Designing a minibinder for ADP-ribose pyrophosphatase

The surface this binder covers lies mostly near the C-terminus of a Bacteroidota ADP-ribose pyrophosphatase, where helices display hydrophobic side chains among charged neighbours. All structures and binding effects here are computed predictions, not laboratory measurements.

Target sequence: MMSSYLQNLRTLIGTRKVIHPGARIIMENDEGDILMIRRTDNGAWGLPAGSLEENEDIEGCIRREVREETGLELLHLEVIGISSRPERESVRYPNGDQVQYFTVEFYSNSWEGKFYSDSDEVSDIRFFPVDDMDRLPPQEWATFESLIYYRATGRIRLR

Starting binder, 64 residues long: NEIMSYEERFKIIKRYLRGLLKIALPDVSDEKIDKFLDDLEKNHIDFFDGDDFDLDEIRKYLDR

Predicted structure:
């Protein structure tokens, strides 16, 4: 979802590729299912995610994005990786805007609140079993690779 | 975490790895994927030295 910072930048540079910090999160419930949001603009499922705004840190960013997209407040938050490979973190939006993200990857298994989207940008919010995740775009597989690495080694994955 | 054994760590990550393999290898049966994961666990194979999964090698193994 586009930040107000990026919206203002676009008035100066058009759709040209921008390199930008972002965040993405795996939210896993007690049954081991993964929270996904459905985007209004293209109908695709994905992990909660967004772009860093001015005057916030990356933890504040992911907490804000989760609140905006799902209505939930995170109680537990771990950094599991950083994903910056251009082939996995480049996005072309429907309007032609291009971003190559430097993405900090998070995990949570605890939150409070009820599902509520304060935005027309999210059309659905649902938990899916990990085994039934053919809906995720390949770019978001990197975050599961990071979770596997983190759980196996105790270290964040830097790629 | 250096305190956890390989088996303890593998139990935690197995379902995520299974999910990724099913997405990446949709033409491979669940039974074959499960046997492959059991073989990894039994032999203490560590995928975490490399950057990405080697799907060509995994597919060759699964086709045996």
């Amino acid at each position: 979802m586009m930040s107000s910072y990026l919206q203002n930048l676009r008035t100066l540079i058009g759709t040209r590729k921008v390199i930008h910090p972002g965040a993405r999160i795996i939210m896993e419930n007690d049954e081991g299912d993964i929270l996904m949001i459905r985007r209004t603009d293209n109908g695709a499922w994905g992990l909660p995610a967004g772009s860093l705004e001015e005057n916030e840190d990356i933890e504040g960013c992911i907490r804000r994005e989760v609140r905006e997209e799902t209505g939930l407040e995170l109680l537990h938050l771990e950094v599991i990786g950083i994903s910056s490979r251009p082939e996995r973190e480049s996005v072309r939006y429907p309007n032609g805007d291009q971003v190559q993200y430097f993405t900090v990857e998070f995990y949570s298994n605890s939150w409070e609140g009820k599902f509520y989207s304060d935005s027309d940008e999210v059309s659905d919010i649902r938990f899916f079993p990990v085994d039934d995740m053919d809906r995720l775009p390949p770019q978001e597989w990197a975050t599961f690779e990071s979770l596997i690495y983190y759980r196996a080694t105790g270290r964040i994955r830097l790629r | 975490n250096e305190i956890m054994s390989y088996e303890e760590r593998f139990k935690i990550i197995k379902r995520y790895l299974r999910g990724l393999l099913k997405i990446a290898l949709p033409d491979v049966s669940d039974e074959k994927i499960d046997k492959f994961l059991d073989d990894l666990e039994k032999n203490h194979i560590d995928f975490f030295d490399g950057d990405d999964f080697d799907l060509d090698e995994i597919r060759k193994y699964l086709d045996r």

The binder's first helix lies against target Trp141, Leu147 and Ile148, while a binder loop reaches target Glu145 and Tyr149. Each mutant is made from, and compared with, the current lead, which changes only when a mutant improves on it.

Is binding preserved on changing binder phenylalanine 48 to tyrosine? Yes, it is predicted to be essentially preserved, and the lead stands. Phe48 rests against target Ile148, Tyr149 and Ala152. The mutant cannot be placed reliably, so the added hydroxyl's role is unclear.

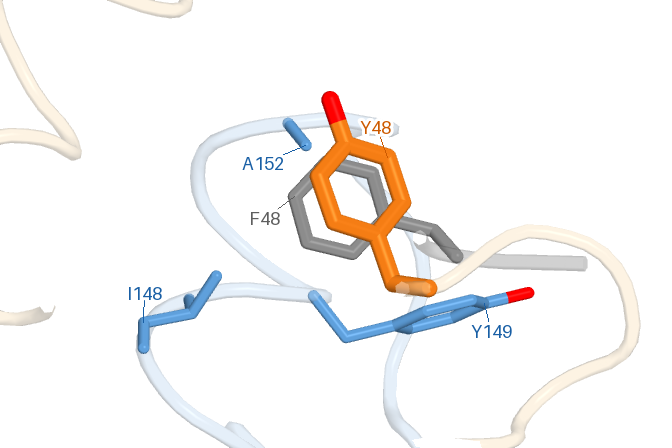
Phenylalanine 48 (gray, old) to tyrosine (orange, new), beside target Ile148, Tyr149 and Ala152 (blue). Dashes in these pictures mark polar contacts in a single prediction; the discussion ignores those that don't recur across predictions.

Does aspartate 51 to asparagine damage the interface? No, binding likely holds, without improving. Asp51 only grazes target Arg157 and Arg159, and asparagine finds no lasting partner, suggesting that this charge contributes little here.

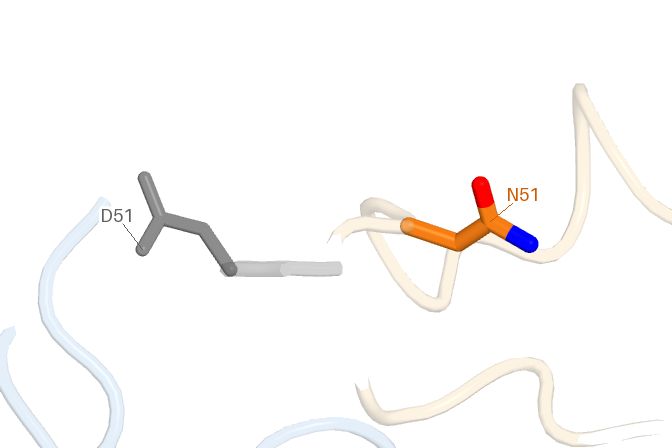
Aspartate 51 to asparagine, with the old binder overlaid on the new pose.

Could alanine 24 to lysine cost the binder some grip? No, the predicted grip tightens, making this the current lead. Alanine touches target Trp141, whereas the longer, positive lysine reaches target Glu145 in a salt bridge, a plausible source of the gain.

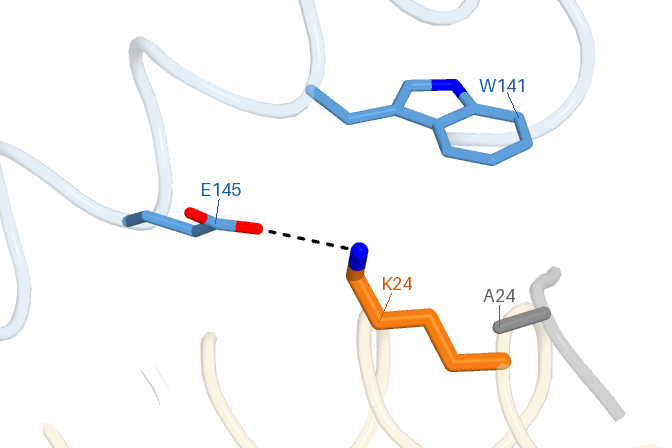
Alanine 24 to lysine, with target Trp141 and Glu145.

Does binding survive isoleucine 13 to tyrosine, glycine 19 to methionine, glycine 50 to leucine and aspartate 52 to tryptophan? No, predicted binding falls sharply, with no dependable pose. Every substitution adds bulk, and tryptophan cannot replace Asp52's salt bridges to target Arg85, Arg157 and Arg159. Crowding or lost charge could be responsible.

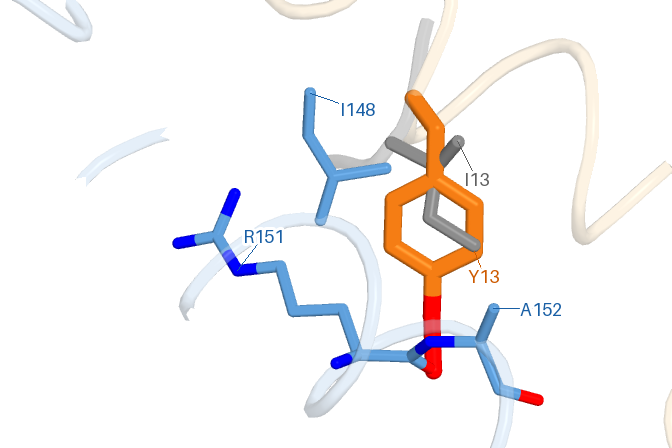
Isoleucine 13 to tyrosine, with target Ile148, Arg151 and Ala152.

Would isoleucine 13 to tyrosine, arginine 15 to threonine, leucine 20 to tyrosine and aspartate 52 to tryptophan harm the interface? Yes, binding likely suffers greatly. The mutant's placement is uncertain, but it removes charges that form salt bridges and enlarges Leu20, which nestles against target Met133, Phe144 and Glu145. No single cause is isolated.

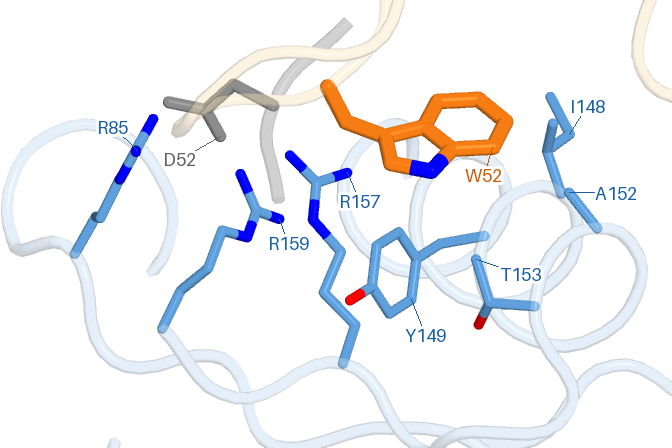
Aspartate 52 to tryptophan, with target residues including Arg85, Arg157 and Arg159.

Could isoleucine 23 to leucine loosen the grip? Yes, the modelled grip loosens. Ile23 lies against target Met133, Asp134 and Trp141. Moving its branch point may disturb the fit in this particular lead, though no clear pose emerges to show how.

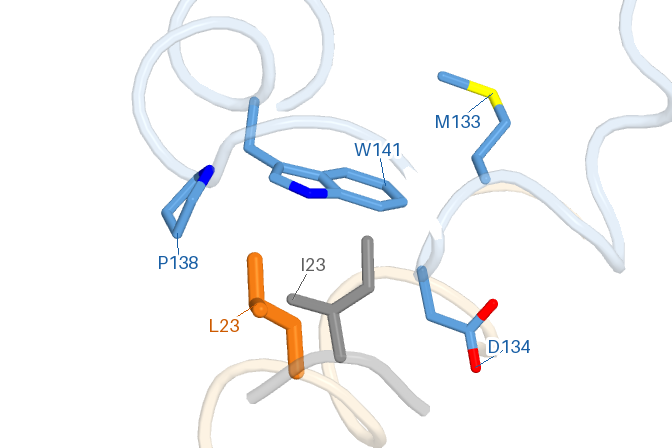
Isoleucine 23 to leucine, with target Met133, Asp134, Pro138 and Trp141.

Is binding preserved with isoleucine 13 to leucine? No, it is predicted to be greatly reduced. Ile13 sits against target Arg151 and Ala152. Leucine is similarly hydrophobic, so shape probably matters, although the mutant's contacts are unresolved.

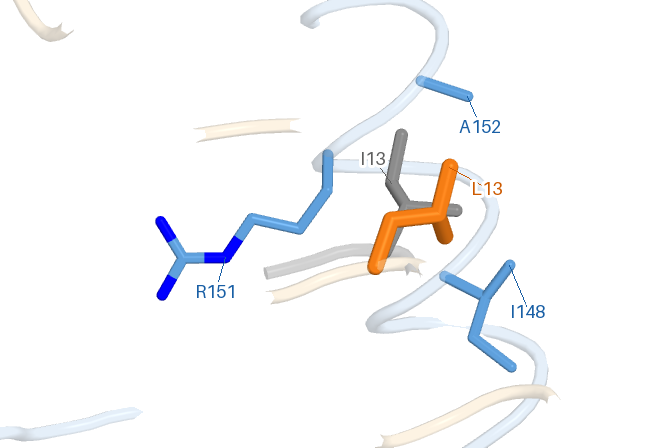
Isoleucine 13 to leucine, with target Ile148, Arg151 and Ala152.

Does arginine 15 to threonine alone damage the interface? Yes, binding likely suffers. Arg15 forms a salt bridge with target Glu28 and leans on target Val130. The new pose is uncertain, but short, neutral threonine cannot supply that charge pairing.

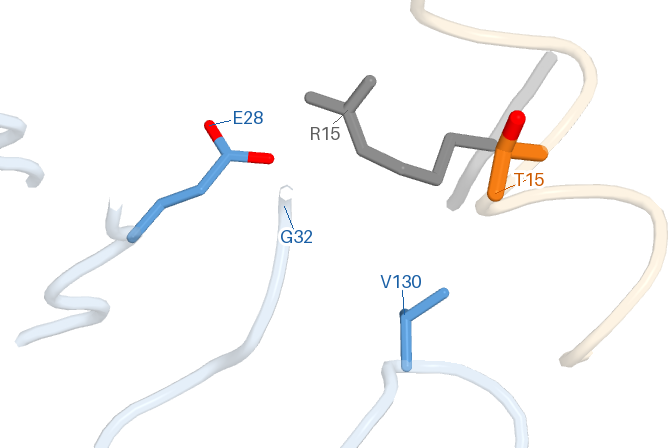
Arginine 15 to threonine, with target Glu28, Gly32 and Val130.

Could phenylalanine 53 to valine cost some grip? No, the predicted grip tightens greatly, giving a new lead. Phenylalanine presses on target Glu145 and Ile148, while valine merely brushes the glutamate. Binder Phe47 now meets target Ile148, and binder Ile12 meets target Leu147, so removing bulk may let other side chains settle.

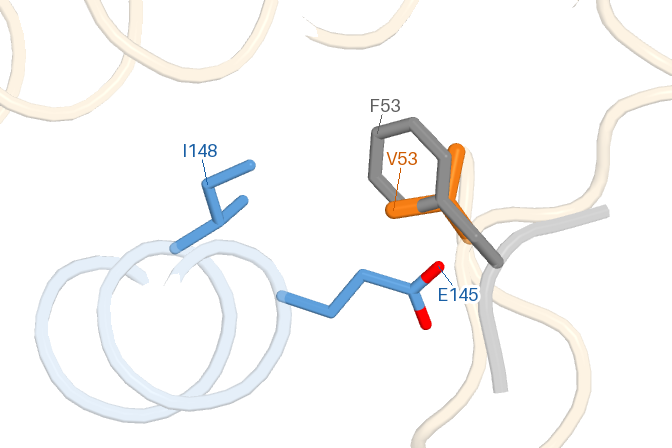
Phenylalanine 53 to valine, with target Glu145 and Ile148.

Is binding retained with asparagine 1 to serine, arginine 15 to glutamate, isoleucine 23 to arginine and aspartate 51 to alanine? No, computed binding drops steeply, leaving no trustworthy pose. Glu15 could repel target Glu28, and Arg23 puts charge where isoleucine meets target Met133 and Trp141, but the effects cannot be separated.

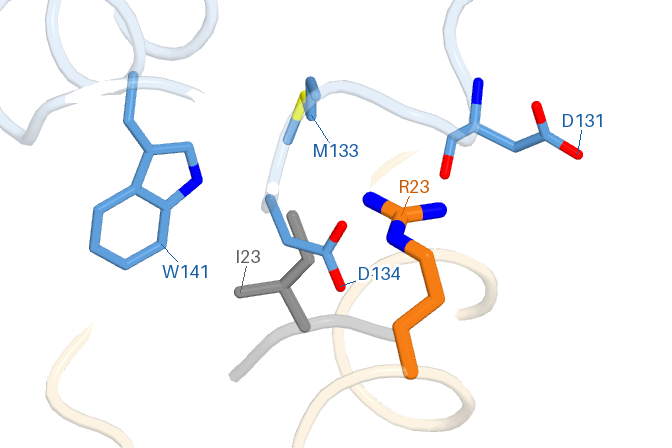
Isoleucine 23 to arginine, with target Asp131, Met133, Asp134 and Trp141.

Would leucine 55 to tyrosine damage the interface? No, it likely benefits binding, and it is carried forward. Leucine, in the third helix, has no regular target partner. Tyrosine lies against target Glu145 and hydrogen bonds to it, while binder Leu20 gains contact with target Met133, Trp141 and Phe144. The extra reach and polar tip seem useful.

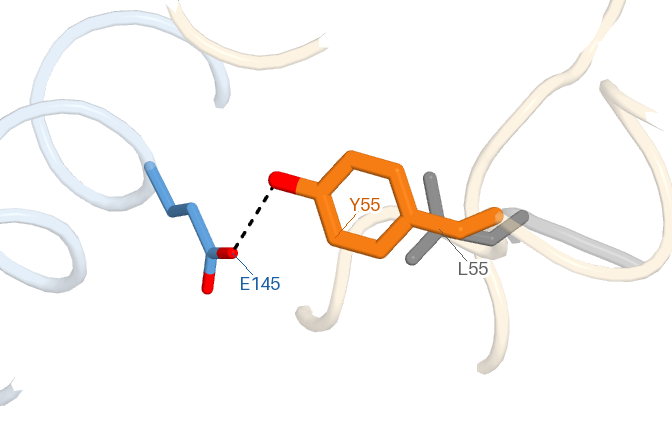
Leucine 55 to tyrosine, with target Glu145.

Might arginine 9 to glutamine weaken the grip? Yes, it is expected to loosen. Arg9 hydrogen bonds to the backbone of target Arg151, a residue the shorter glutamine scarcely reaches. Binder Asn1 also loses its hydrogen bonds to target Tyr150 and Arg151.

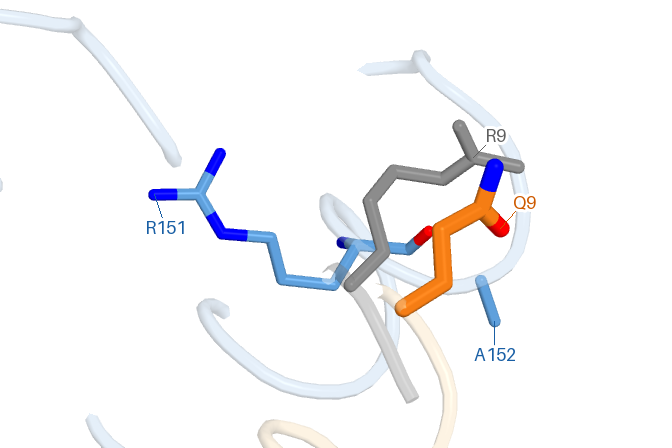
Arginine 9 to glutamine, with target Arg151 and Ala152.

Is binding preserved with arginine 15 to proline? No, predicted binding is reduced. The salt bridge to target Glu28 disappears, leaving a glancing contact with target Val130. Proline may also strain the helix, but lost charge would explain both this result and threonine's.

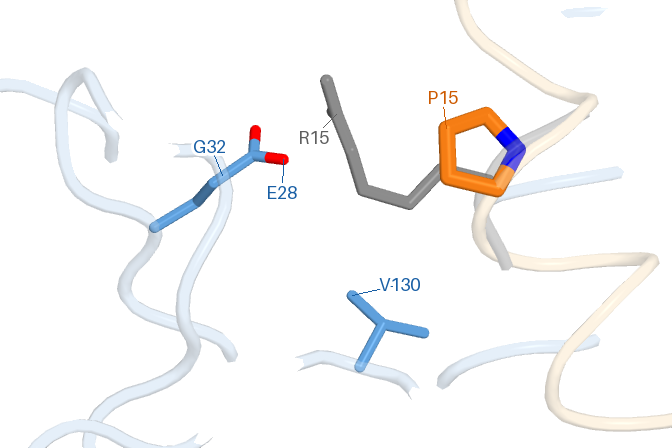
Arginine 15 to proline, with target Glu28, Gly32 and Val130.

Do leucine 20 to asparagine, lysine 22 to arginine, isoleucine 23 to tryptophan and aspartate 51 to methionine harm the interface? Yes, binding likely suffers badly. Polar Asn20 only skims target Met133, Trp141 and Phe144, where leucine fits closely. That loss may help outweigh Arg22's new hydrogen bond to the backbone of target Asp131.

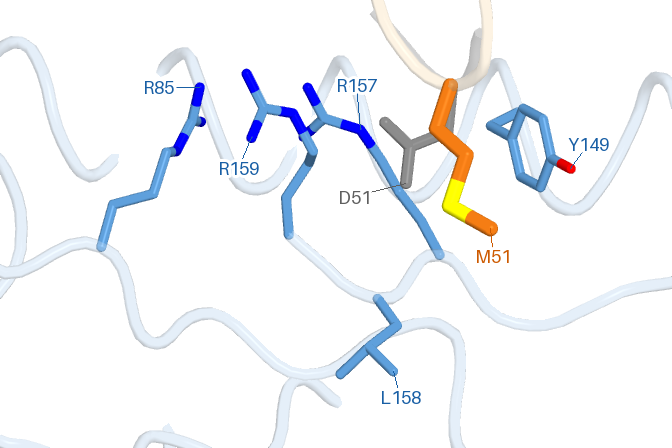
Aspartate 51 to methionine, with target residues including Tyr149, Arg157 and Arg159.

Could asparagine 1 to glutamate, arginine 9 to lysine, lysine 24 to threonine and tyrosine 55 to glutamate cost some grip? Yes, the modelled grip loosens greatly. The binder shifts, losing hydrogen bonds from positions 1, 9 and 55. Repulsion between binder Glu55 and target Glu145 may contribute.

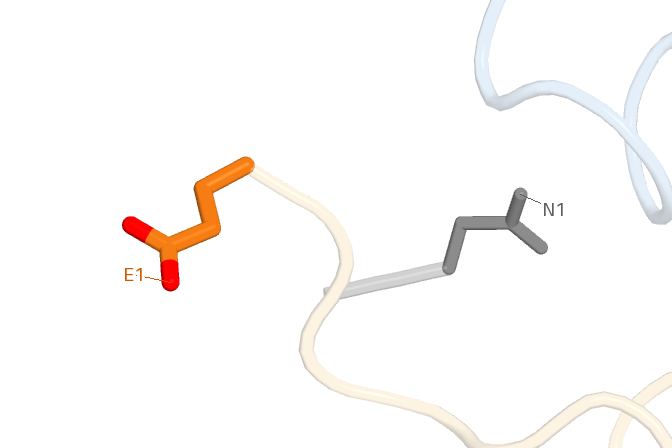
Asparagine 1 to glutamate, with the old binder overlaid on the new pose.

Does binding survive isoleucine 3 to glycine, tyrosine 16 to phenylalanine, isoleucine 23 to leucine and aspartate 51 to glutamine? It is predicted to survive and improve, so all four enter the lead. Phe16 gives up a hydrogen bond to target Glu28 but keeps its packing, and Gln51 adds one to the backbone of target Leu158. Gly3 stays off the interface, and Leu23, unfavorable alone earlier, keeps isoleucine's partners. Credit belongs to the combination.

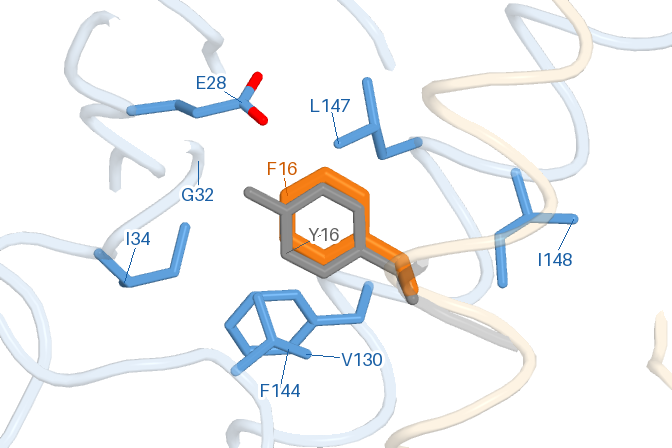
Tyrosine 16 to phenylalanine, with target residues including Glu28, Ile34, Phe144 and Leu147.

Would arginine 9 to glycine, glycine 19 to tryptophan, leucine 23 to histidine and phenylalanine 48 to leucine damage the interface? Yes, binding likely suffers. Trp19 gains broad contact around target Val130 and Met133, apparently too little compensation: Arg9's hydrogen bond goes, His23 retains only target Trp141, and Leu48 only target Tyr149.

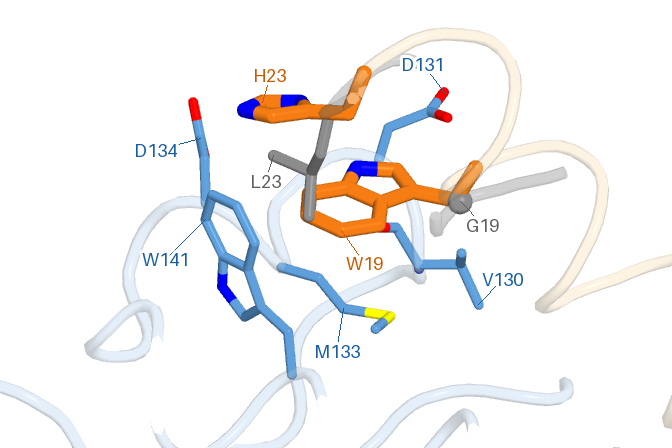
Glycine 19 to tryptophan and leucine 23 to histidine, with target residues including Val130, Met133 and Trp141.

Could returning leucine 23 to isoleucine weaken the grip? No, the predicted grip stays about the same, and leucine remains. Both touch target Met133, Asp134 and Trp141, so the earlier preference for isoleucine seems to depend on the surrounding sequence.

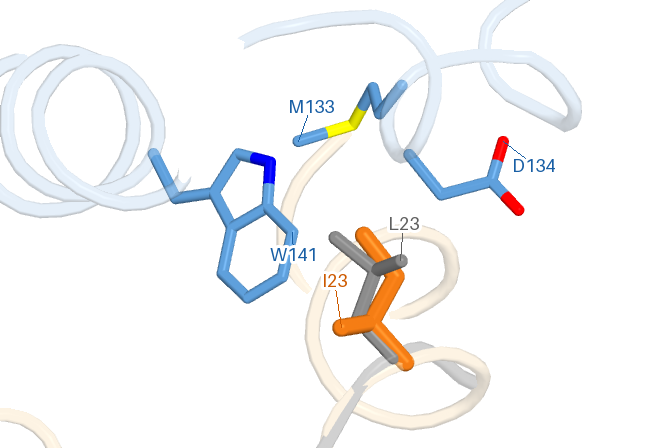
Leucine 23 to isoleucine, with target Met133, Asp134 and Trp141.

Is binding preserved with isoleucine 12 to leucine, isoleucine 13 to valine, phenylalanine 16 to tyrosine and leucine 20 to valine? No, computed binding declines. Tyr16 regains its hydrogen bond to target Glu28 but leaves target Ile34, Val130 and Phe144, while the smaller Val20 loses target Trp141 and Phe144. Thinner hydrophobic packing is a plausible cause.

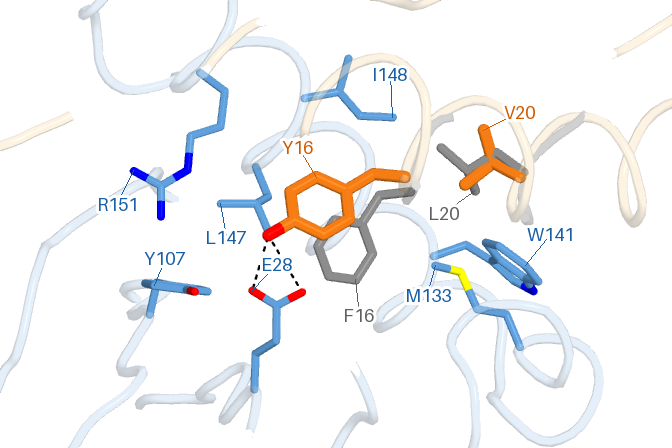
Phenylalanine 16 to tyrosine and leucine 20 to valine, with target residues including Glu28, Met133 and Ile148.

The best design overall, predicted to bind far better than the start, carries Gly3, Phe16, Leu23, Lys24, Gln51, Val53 and Tyr55: NEGMSYEERFKIIKRFLRGLLKLKLPDVSDEKIDKFLDDLEKNHIDFFDGQDVDYDEIRKYLDR

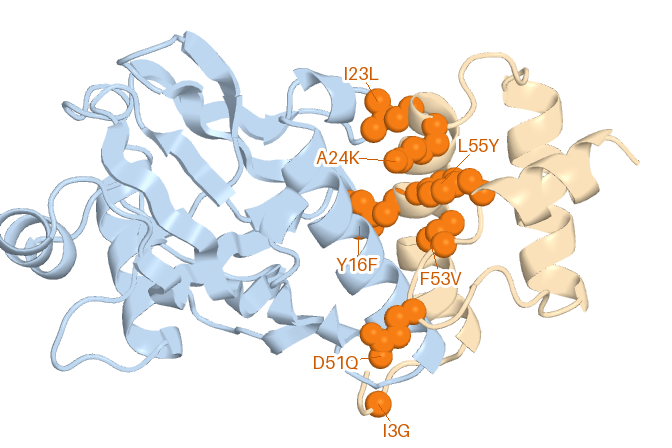
The final complex, with the target pale blue, the binder pale orange and side chains changed from the start as orange spheres.

What does this target want from a binder? The predictions favor a hydrophobic helix face: isoleucine at 13 against target Arg151 and Ala152, an aromatic ring at 16 against target Phe144, Leu147 and Ile148, and leucine at 20 with leucine or isoleucine at 23 over target Met133 and Trp141.

Around that face, they favor binder Arg15 paired with target Glu28, binder Asn1 and Arg9 hydrogen bonding to target Arg151, and binder Tyr55 reaching target Glu145. Binder Lys24 helps when introduced, though its salt bridge does not persist. The favored binder loop has a small valine at 53, keeps Phe48 against target Tyr149, and sets Gln51 and acidic Asp52 beside target Arg157 and Arg159.

The predictions argue against leucine at 13, glutamine at 9 and losing the positive charge at 15. More tentatively, since these appear only in combinations, they discourage small or polar residues at 20, charge at 23 and tryptophan at 52.